Mutating a nanobody against a Rickettsia nuclease superfamily protein

The target is a PD-(D/E)XK nuclease superfamily protein from an unclassified Rickettsia, possibly one domain of it: MLGLINTLASDYIIDSERETGSGRADIMLIPRAGKQDNAIIIEYKICKSPEELESVAREGLEQIAKKRYEAKIKEYSHVQKIIKISMAFCGKEVALEYQL

The starting nanobody, numbered sequentially along its chain, is: QVQLQESGGGLVQAGGSLRLSCAASGNTDNIIFMGWYRQAPGKEREFVAGIIVVEPDYADSVKGRFTISRDNAKNTVYLQMNSLKPEDTAVYYCAALEFFSRLLYWGQGTQVTVSS

Predicted structure:
């Protein structure tokens, strides 16, 4: 089961990074030992049109896979797996891709 | 299934304040986004403010005037709206994204009217 955002501060070390001017942000949730077993990496982006939603979300998932976050997370021996989430927003519409 | 209930709308004079609430119920365990959109007559529904996991984000038109917050224990998100202007007049909708269904759920809306 995906951990709940309702307990995030008590269960996770939270590290976020926002790209200026792009509408993109990266959020890394590293579980505290004894609370949760899975780290979560989230990227989101605002996109121009609804037709781009799925491709932008898929692209964000690929960018998570390329990034240095896995090296940082490997420093935490209690982390069993990394959940990767990519979200794209356009107006009232959204697309979500993930790798569990 | 997720149900969203907005409250706190009403009529207010320009320069005034309102606080909107949105309570989520149902299958709320995996909501990863909650936020507010608004729709003025004859316009498209537009993003106002939201919390993506833990990060608040705001439309440029409301930055510095509106503050979004969340009560984690109650599955409730709040929108504190200060320094209200007539152009903020709209129906305000709560939205939530549930991770497994990939569905964006909507409330029924609450009217905010700002008189000059």
């Amino acid at each position: 089961m995906l951990g709940l955002i309702n307990t995030l501060a008590s269960d996770y070390i939270i590290d976020s990074e926002r790209e200026t001017g792009s509408g993109r942000a990266d959020i890394m949730l590293i579980p505290r030992a004894g609370k949760q077993d899975n780290a979560i990496i989230i990227e989101y982006k605002i996109c121009k049109s609804p037709e781009e939603l799925e491709s932008v979300a898929r692209e964000g998932l690929e960018q998570i896979a390329k990034k240095r976050y896995e090296a940082k997370i490997k420093e935490y021996s209690h982390v069993q797996k990394i959940i990767k989430i990519s979200m794209a927003f356009c107006g009232k519409e959204v697309a979500l891709e993930y790798q569990l | 299934q997720v149900q969203l209930q907005e409250s706190g709308g009403g009529l207010v004079q320009a320069g005034g304040s309102l606080r909107l609430s949105c309570a989520a119920s149902g299958n709320t365990d995996n909501i990863i986004f909650m936020g507010w959109y608004r729709q003025a007559p004859g316009k498209e529904r537009e993003f106002v403010a939201g919390i993506i996991v833990v990060e608040p984000d705001y439309a440029d038109s409301v930055k510095g005037r509106f503050t979004i917050s969340r009560d984690n224990a109650k599955n409730t998100v709040y929108l504190q709206m200060n320094s209200l202007k007539p152009e903020d007049t709209a129906v305000y909708y709560c939205a939530a994204l549930e991770f497994f269904s990939r569905l964006l759920y909507w409330g029924q809306g609450t009217q905010v009217t700002v008189s000059s």

All structures and binding outcomes here are predictions, with no experimental measurements behind them.

The first trial makes I32V in the starting nanobody, which serves as the reference. Ile32, in CDR1, rests against the target's Met87 and Leu96. The variant's predicted affinity is about the same, and the reference stays. Valine keeps Met87 and lets go of Leu96, while small contacts shift elsewhere. A slightly shorter branched side chain seems sufficient here.

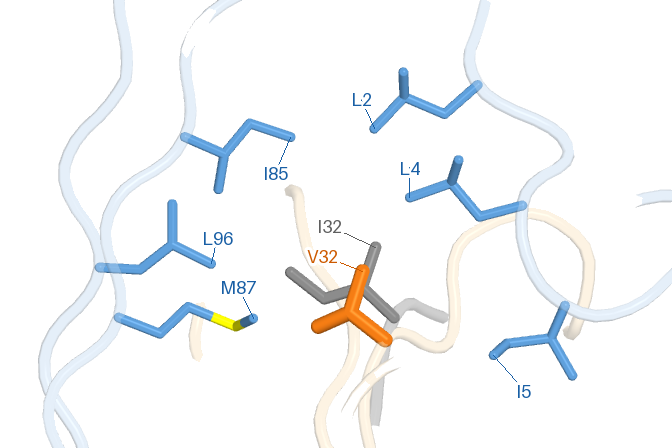
I32V near the target's Leu4, Met87 and Leu96, with the old side chain gray, the new one orange and target residues blue. These views use one predicted model apiece and draw its polar contacts as dashes; only those that persist from model to model count as bonds in the text.

The next trial is L97F+F99L, both in CDR3. Leu97 touches the target's Val94, and Phe99 lies across its Leu2, Ile85, Leu96 and Tyr98. The pair appears to impair predicted binding and is dropped. No reliable arrangement of the complex emerges. Leucine may underfill the broad hydrophobic patch, or the new ring at 97 may crowd its surroundings; the two effects cannot be separated.

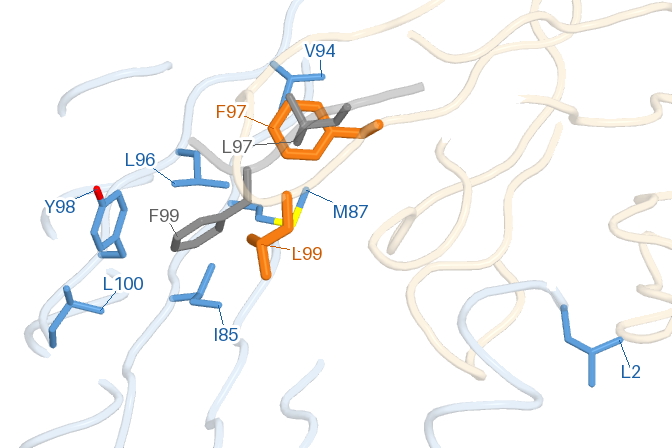
L97F+F99L near the target's Leu2, Ile85, Val94, Leu96 and Tyr98.

I52Y changes a CDR2 residue that sits against Tyr44, Met87 and Phe89 on the target's strands. Binding after this mutation is predicted to improve, and the variant becomes the reference. Tyrosine gives up Met87 but keeps both aromatic partners, and the nanobody's Asn30 gains a hydrogen bond to the backbone of the target's Leu2. A flat ring probably suits these aromatic neighbors better than a branched chain does.

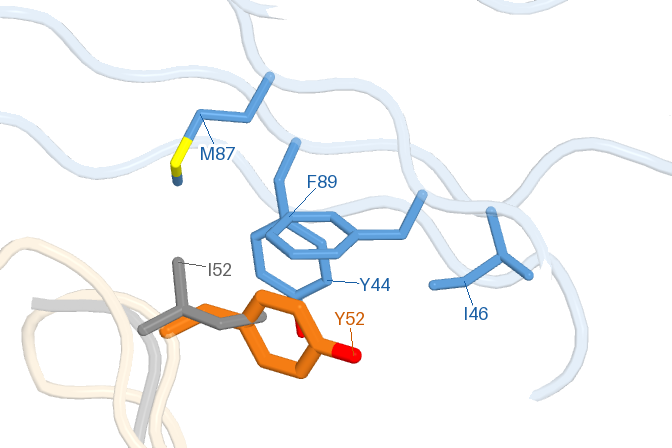
I52Y beside the target's Tyr44, Ile46, Met87 and Phe89.

L97R+L104K places positive charges in CDR3. In the current reference, Leu97 contacts the target's Phe89, and Leu104 grazes its Lys92 and Val94. The variant's predicted affinity falls sharply, and it is discarded. The model cannot place it with confidence. Charges are costly to bury against nonpolar side chains, and the target's Lys92 may repel them, though neither mutation can be blamed individually.

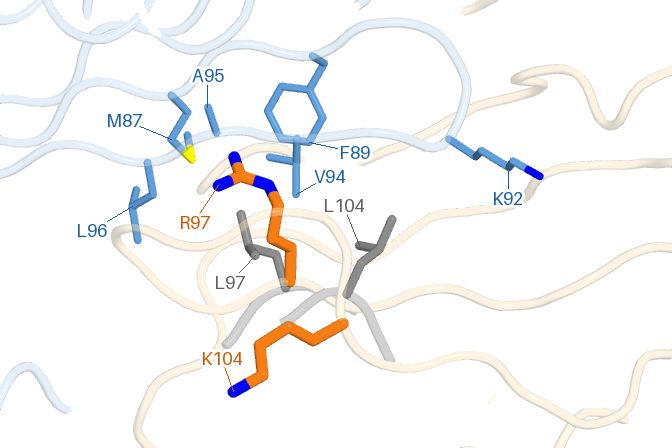
L97R+L104K, laid onto the reference pose, near the target's Phe89, Lys92 and Val94.

Y52L replaces the ring that meets the target's Tyr44 and Phe89. It appears to weaken binding in the model, so tyrosine stays. Leucine reaches Ile27, Tyr44 and Met87 but misses Phe89. The nanobody's Phe33 also loses that partner, and a backbone hydrogen bond between its Asp29 and the target's Leu4 disappears. With both leucine and isoleucine trailing tyrosine, hydrophobicity alone seems insufficient at this position.

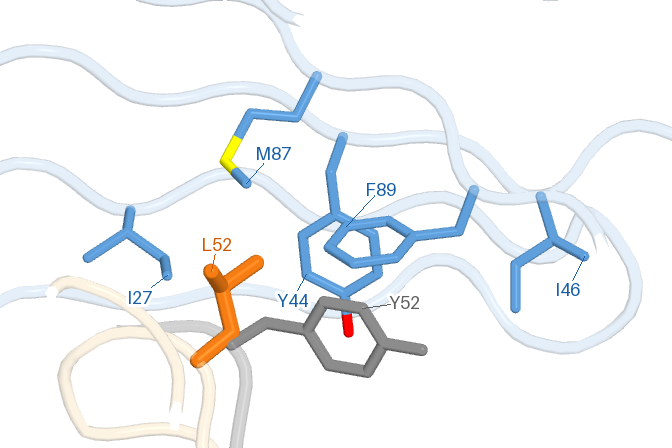
Y52L among the target's Ile27, Tyr44, Met87 and Phe89.

F33M alters a CDR1 residue whose ring leans on the target's Phe89. Computed binding is reduced, and the mutation is set aside. Methionine still touches Phe89, so the partner is unchanged. The difference may lie in the quality of the contact, since a flexible chain offers less flat surface than a rigid ring.

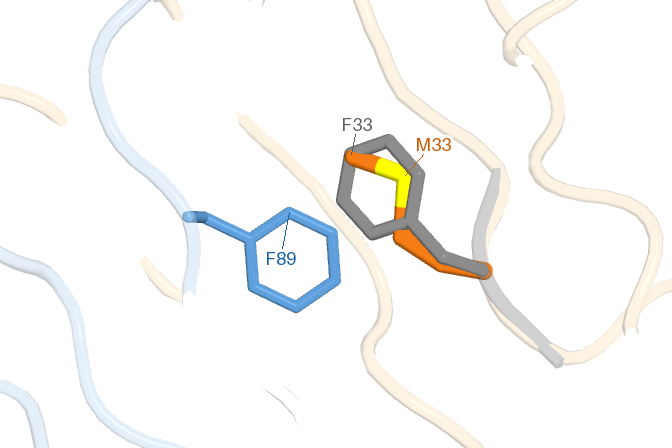
F33M next to the target's Phe89.

In CDR3, F100M exchanges a residue that contacts Met1 at the target's amino terminus. The variant's predicted affinity increases, making it the new reference. Methionine only brushes the target's Tyr98, but the nanobody's Leu97 now reaches the target's Met87. Its own contacts hardly explain the gain; removing the ring may let the loop settle more closely.

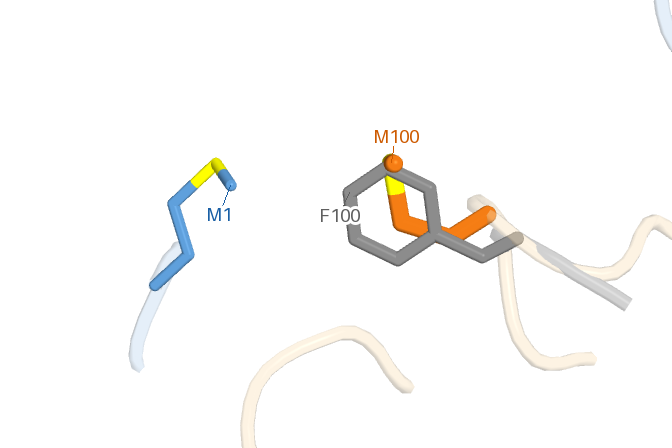
F100M with the target's Met1.

I31M changes the CDR1 residue resting on Ile5 in the target's amino-terminal loop. It appears to lower predicted affinity and is not kept. Methionine retains Ile5, but the contact between the nanobody's Leu97 and the target's Met87 is lost. The stiffer, branched isoleucine may help hold the binding loops in position.

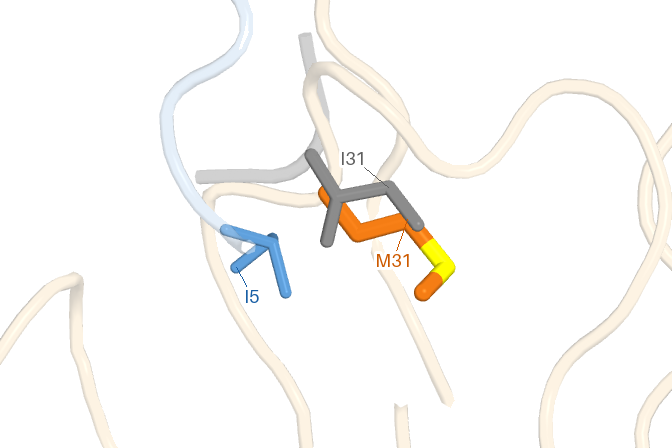
I31M beside the target's Ile5.

R102W puts tryptophan in place of a CDR3 arginine that lies along the target's Leu96 and Tyr98. Predicted binding is greatly reduced, and the reference stands. The complex has no dependable modelled structure. A bulky double ring may not fit where a slender chain does, and it removes a positive charge near the target's Glu97.

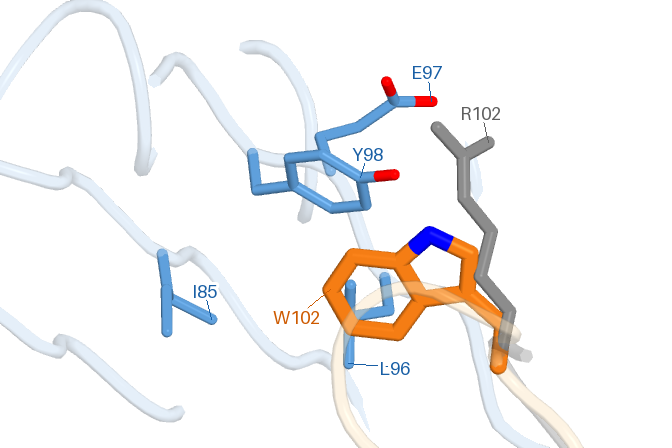
R102W, laid onto the reference pose, near the target's Leu96, Glu97 and Tyr98.

L104P acts late in CDR3, where leucine touches the target's Val94. The variant's computed affinity drops steeply, so it is rejected. No binding mode is predicted with confidence. Proline restricts the backbone and lacks an amide hydrogen, so it may distort the loop as well as shorten the hydrophobic reach.

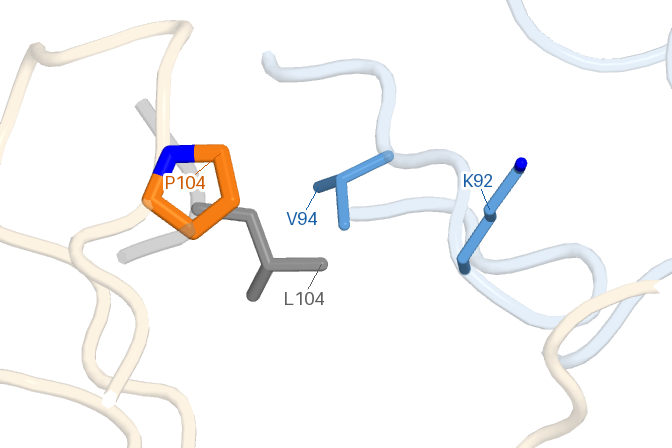
L104P near the target's Lys92 and Val94.

L104F replaces the same leucine, again starting from its contact with the target's Val94. It appears to impair modelled binding, and leucine is retained. The ring touches both Lys92 and Val94, and the nanobody's Arg70 and Arg102 gain hydrogen bonds to the target's backbone, although its Asn72 loses the target's Ile5. These mostly added contacts do not explain the decline. Leucine may simply fit the available space better.

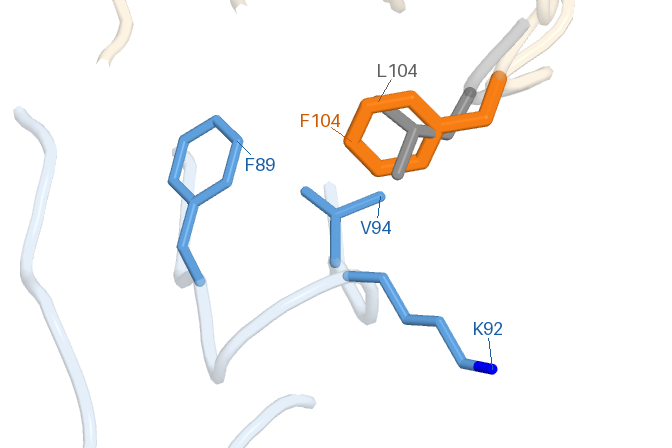
L104F near the target's Phe89, Lys92 and Val94.

V53F enlarges a CDR2 residue seated against the target's Ile27 and Ile42. Binding afterward is predicted to be far weaker, and the mutation is abandoned. The variant's placement on the target is uncertain. Valine probably occupies a tight hydrophobic recess with no room for a ring.

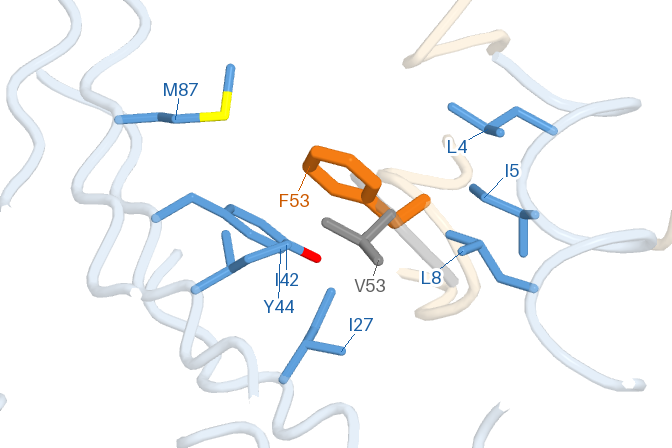
V53F among the target's Leu8, Ile27, Ile42 and Tyr44.

I32V+R102K combines changes in CDR1 and CDR3. Ile32 now touches the target's Leu4 and Met87, while Arg102 runs along its Leu96 and Tyr98. The variant's predicted affinity rises, and both mutations enter the reference. The new residues keep those partners, and Lys102 adds a salt bridge to the target's Glu97. Because I32V alone was neutral, lysine is the likelier source of the gain, but that comparison used an earlier design and R102K is not tested alone.

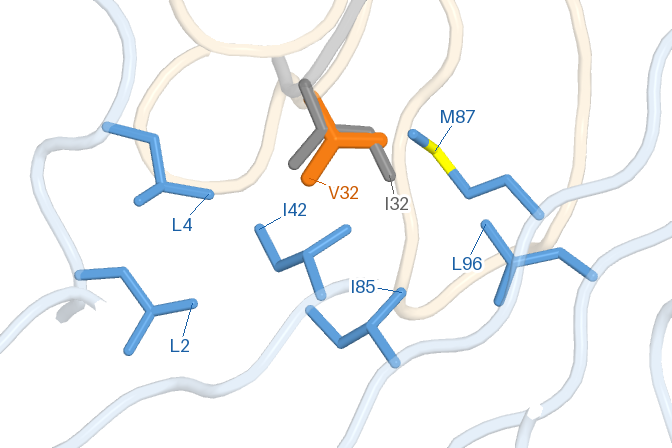
The I32V site of I32V+R102K, near the target's Leu4, Met87 and Leu96.

M100I changes the methionine that, in this reference, contacts the target's Tyr98 and terminal Leu100. It appears to have little effect on predicted binding, and methionine stays. Isoleucine holds on to Tyr98 alone, suggesting that the contact with the target's last residue contributes little.

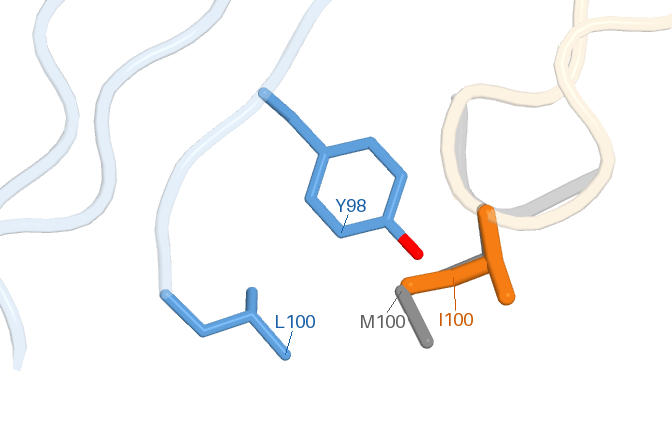
M100I beside the target's Tyr98 and Leu100.

M100L starts from the same methionine and its contacts with the target's Tyr98 and Leu100. Computed binding is essentially unchanged, as is the reference. Leucine keeps both partners and adds a backbone hydrogen bond to Tyr98, without evident benefit. The position seems tolerant of different medium-sized nonpolar chains.

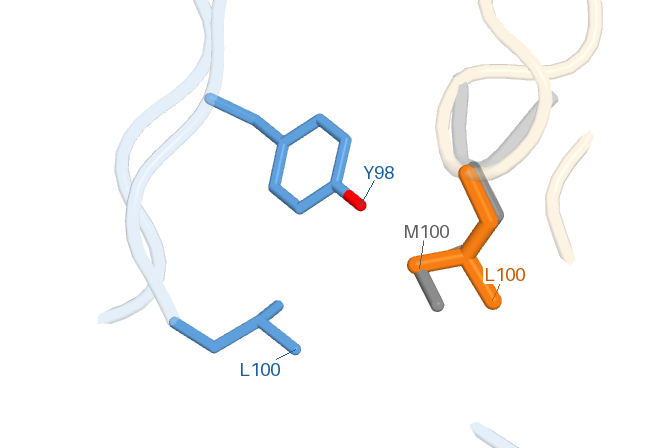
M100L beside the target's Tyr98 and Leu100.

V53Y substitutes tyrosine for the valine lodged against the target's Ile27 and Ile42. The variant's predicted affinity decreases greatly, and valine remains. The model again finds no trustworthy complex. Since phenylalanine fares similarly, ring size is a more likely cause than the hydroxyl group.

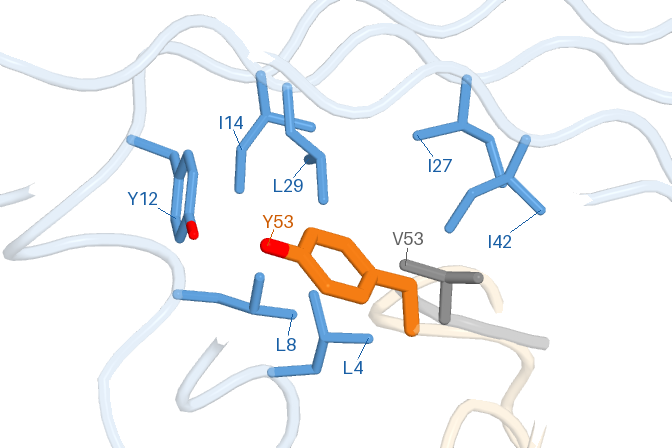
V53Y, laid onto the reference pose, near the target's Leu8, Ile14, Ile27 and Ile42.

The best design overall carries I32V+I52Y+F100M+R102K. It is predicted to bind far better than the starting nanobody, and its interface is modelled with confidence.

Its sequence is: QVQLQESGGGLVQAGGSLRLSCAASGNTDNIVFMGWYRQAPGKEREFVAGIYVVEPDYADSVKGRFTISRDNAKNTVYLQMNSLKPEDTAVYYCAALEFMSKLLYWGQGTQVTVSS

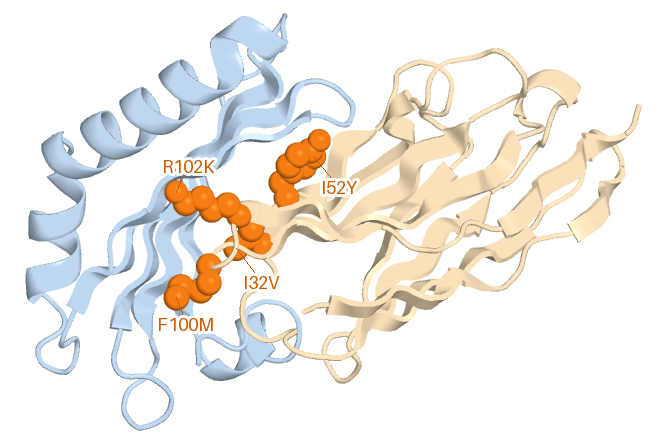
The final complex, with the target pale blue, the nanobody pale orange and the side chains that differ from the start as orange spheres.

The predictions favor a binder that covers this target's hydrophobic strands with closely sized side chains. Aromatic residues are preferred at nanobody positions 33 and 52, around the target's Phe89 and Tyr44. Position 53 favors a small valine against the target's Ile27 and Ile42, position 31 prefers isoleucine to methionine, and position 32 accepts valine or isoleucine. In CDR3, the favored design keeps Leu97 and Phe99 on the nonpolar surface around the target's Leu96, though they were changed only in pairs of mutations. Leucine suits position 104, and methionine, isoleucine or leucine suits position 100.

Polar contacts complete the modelled interface. The nanobody's Lys102 pairs with the target's Glu97, and its unmutated Asp29, Tyr37, Glu55 and Pro56 form hydrogen bonds to the target's Gly3, Gly91, Ser16 and Arg18, respectively. The predictions argue most strongly against rings at nanobody position 53, tryptophan at 102, proline at 104, and positive charges at 97 and 104 together.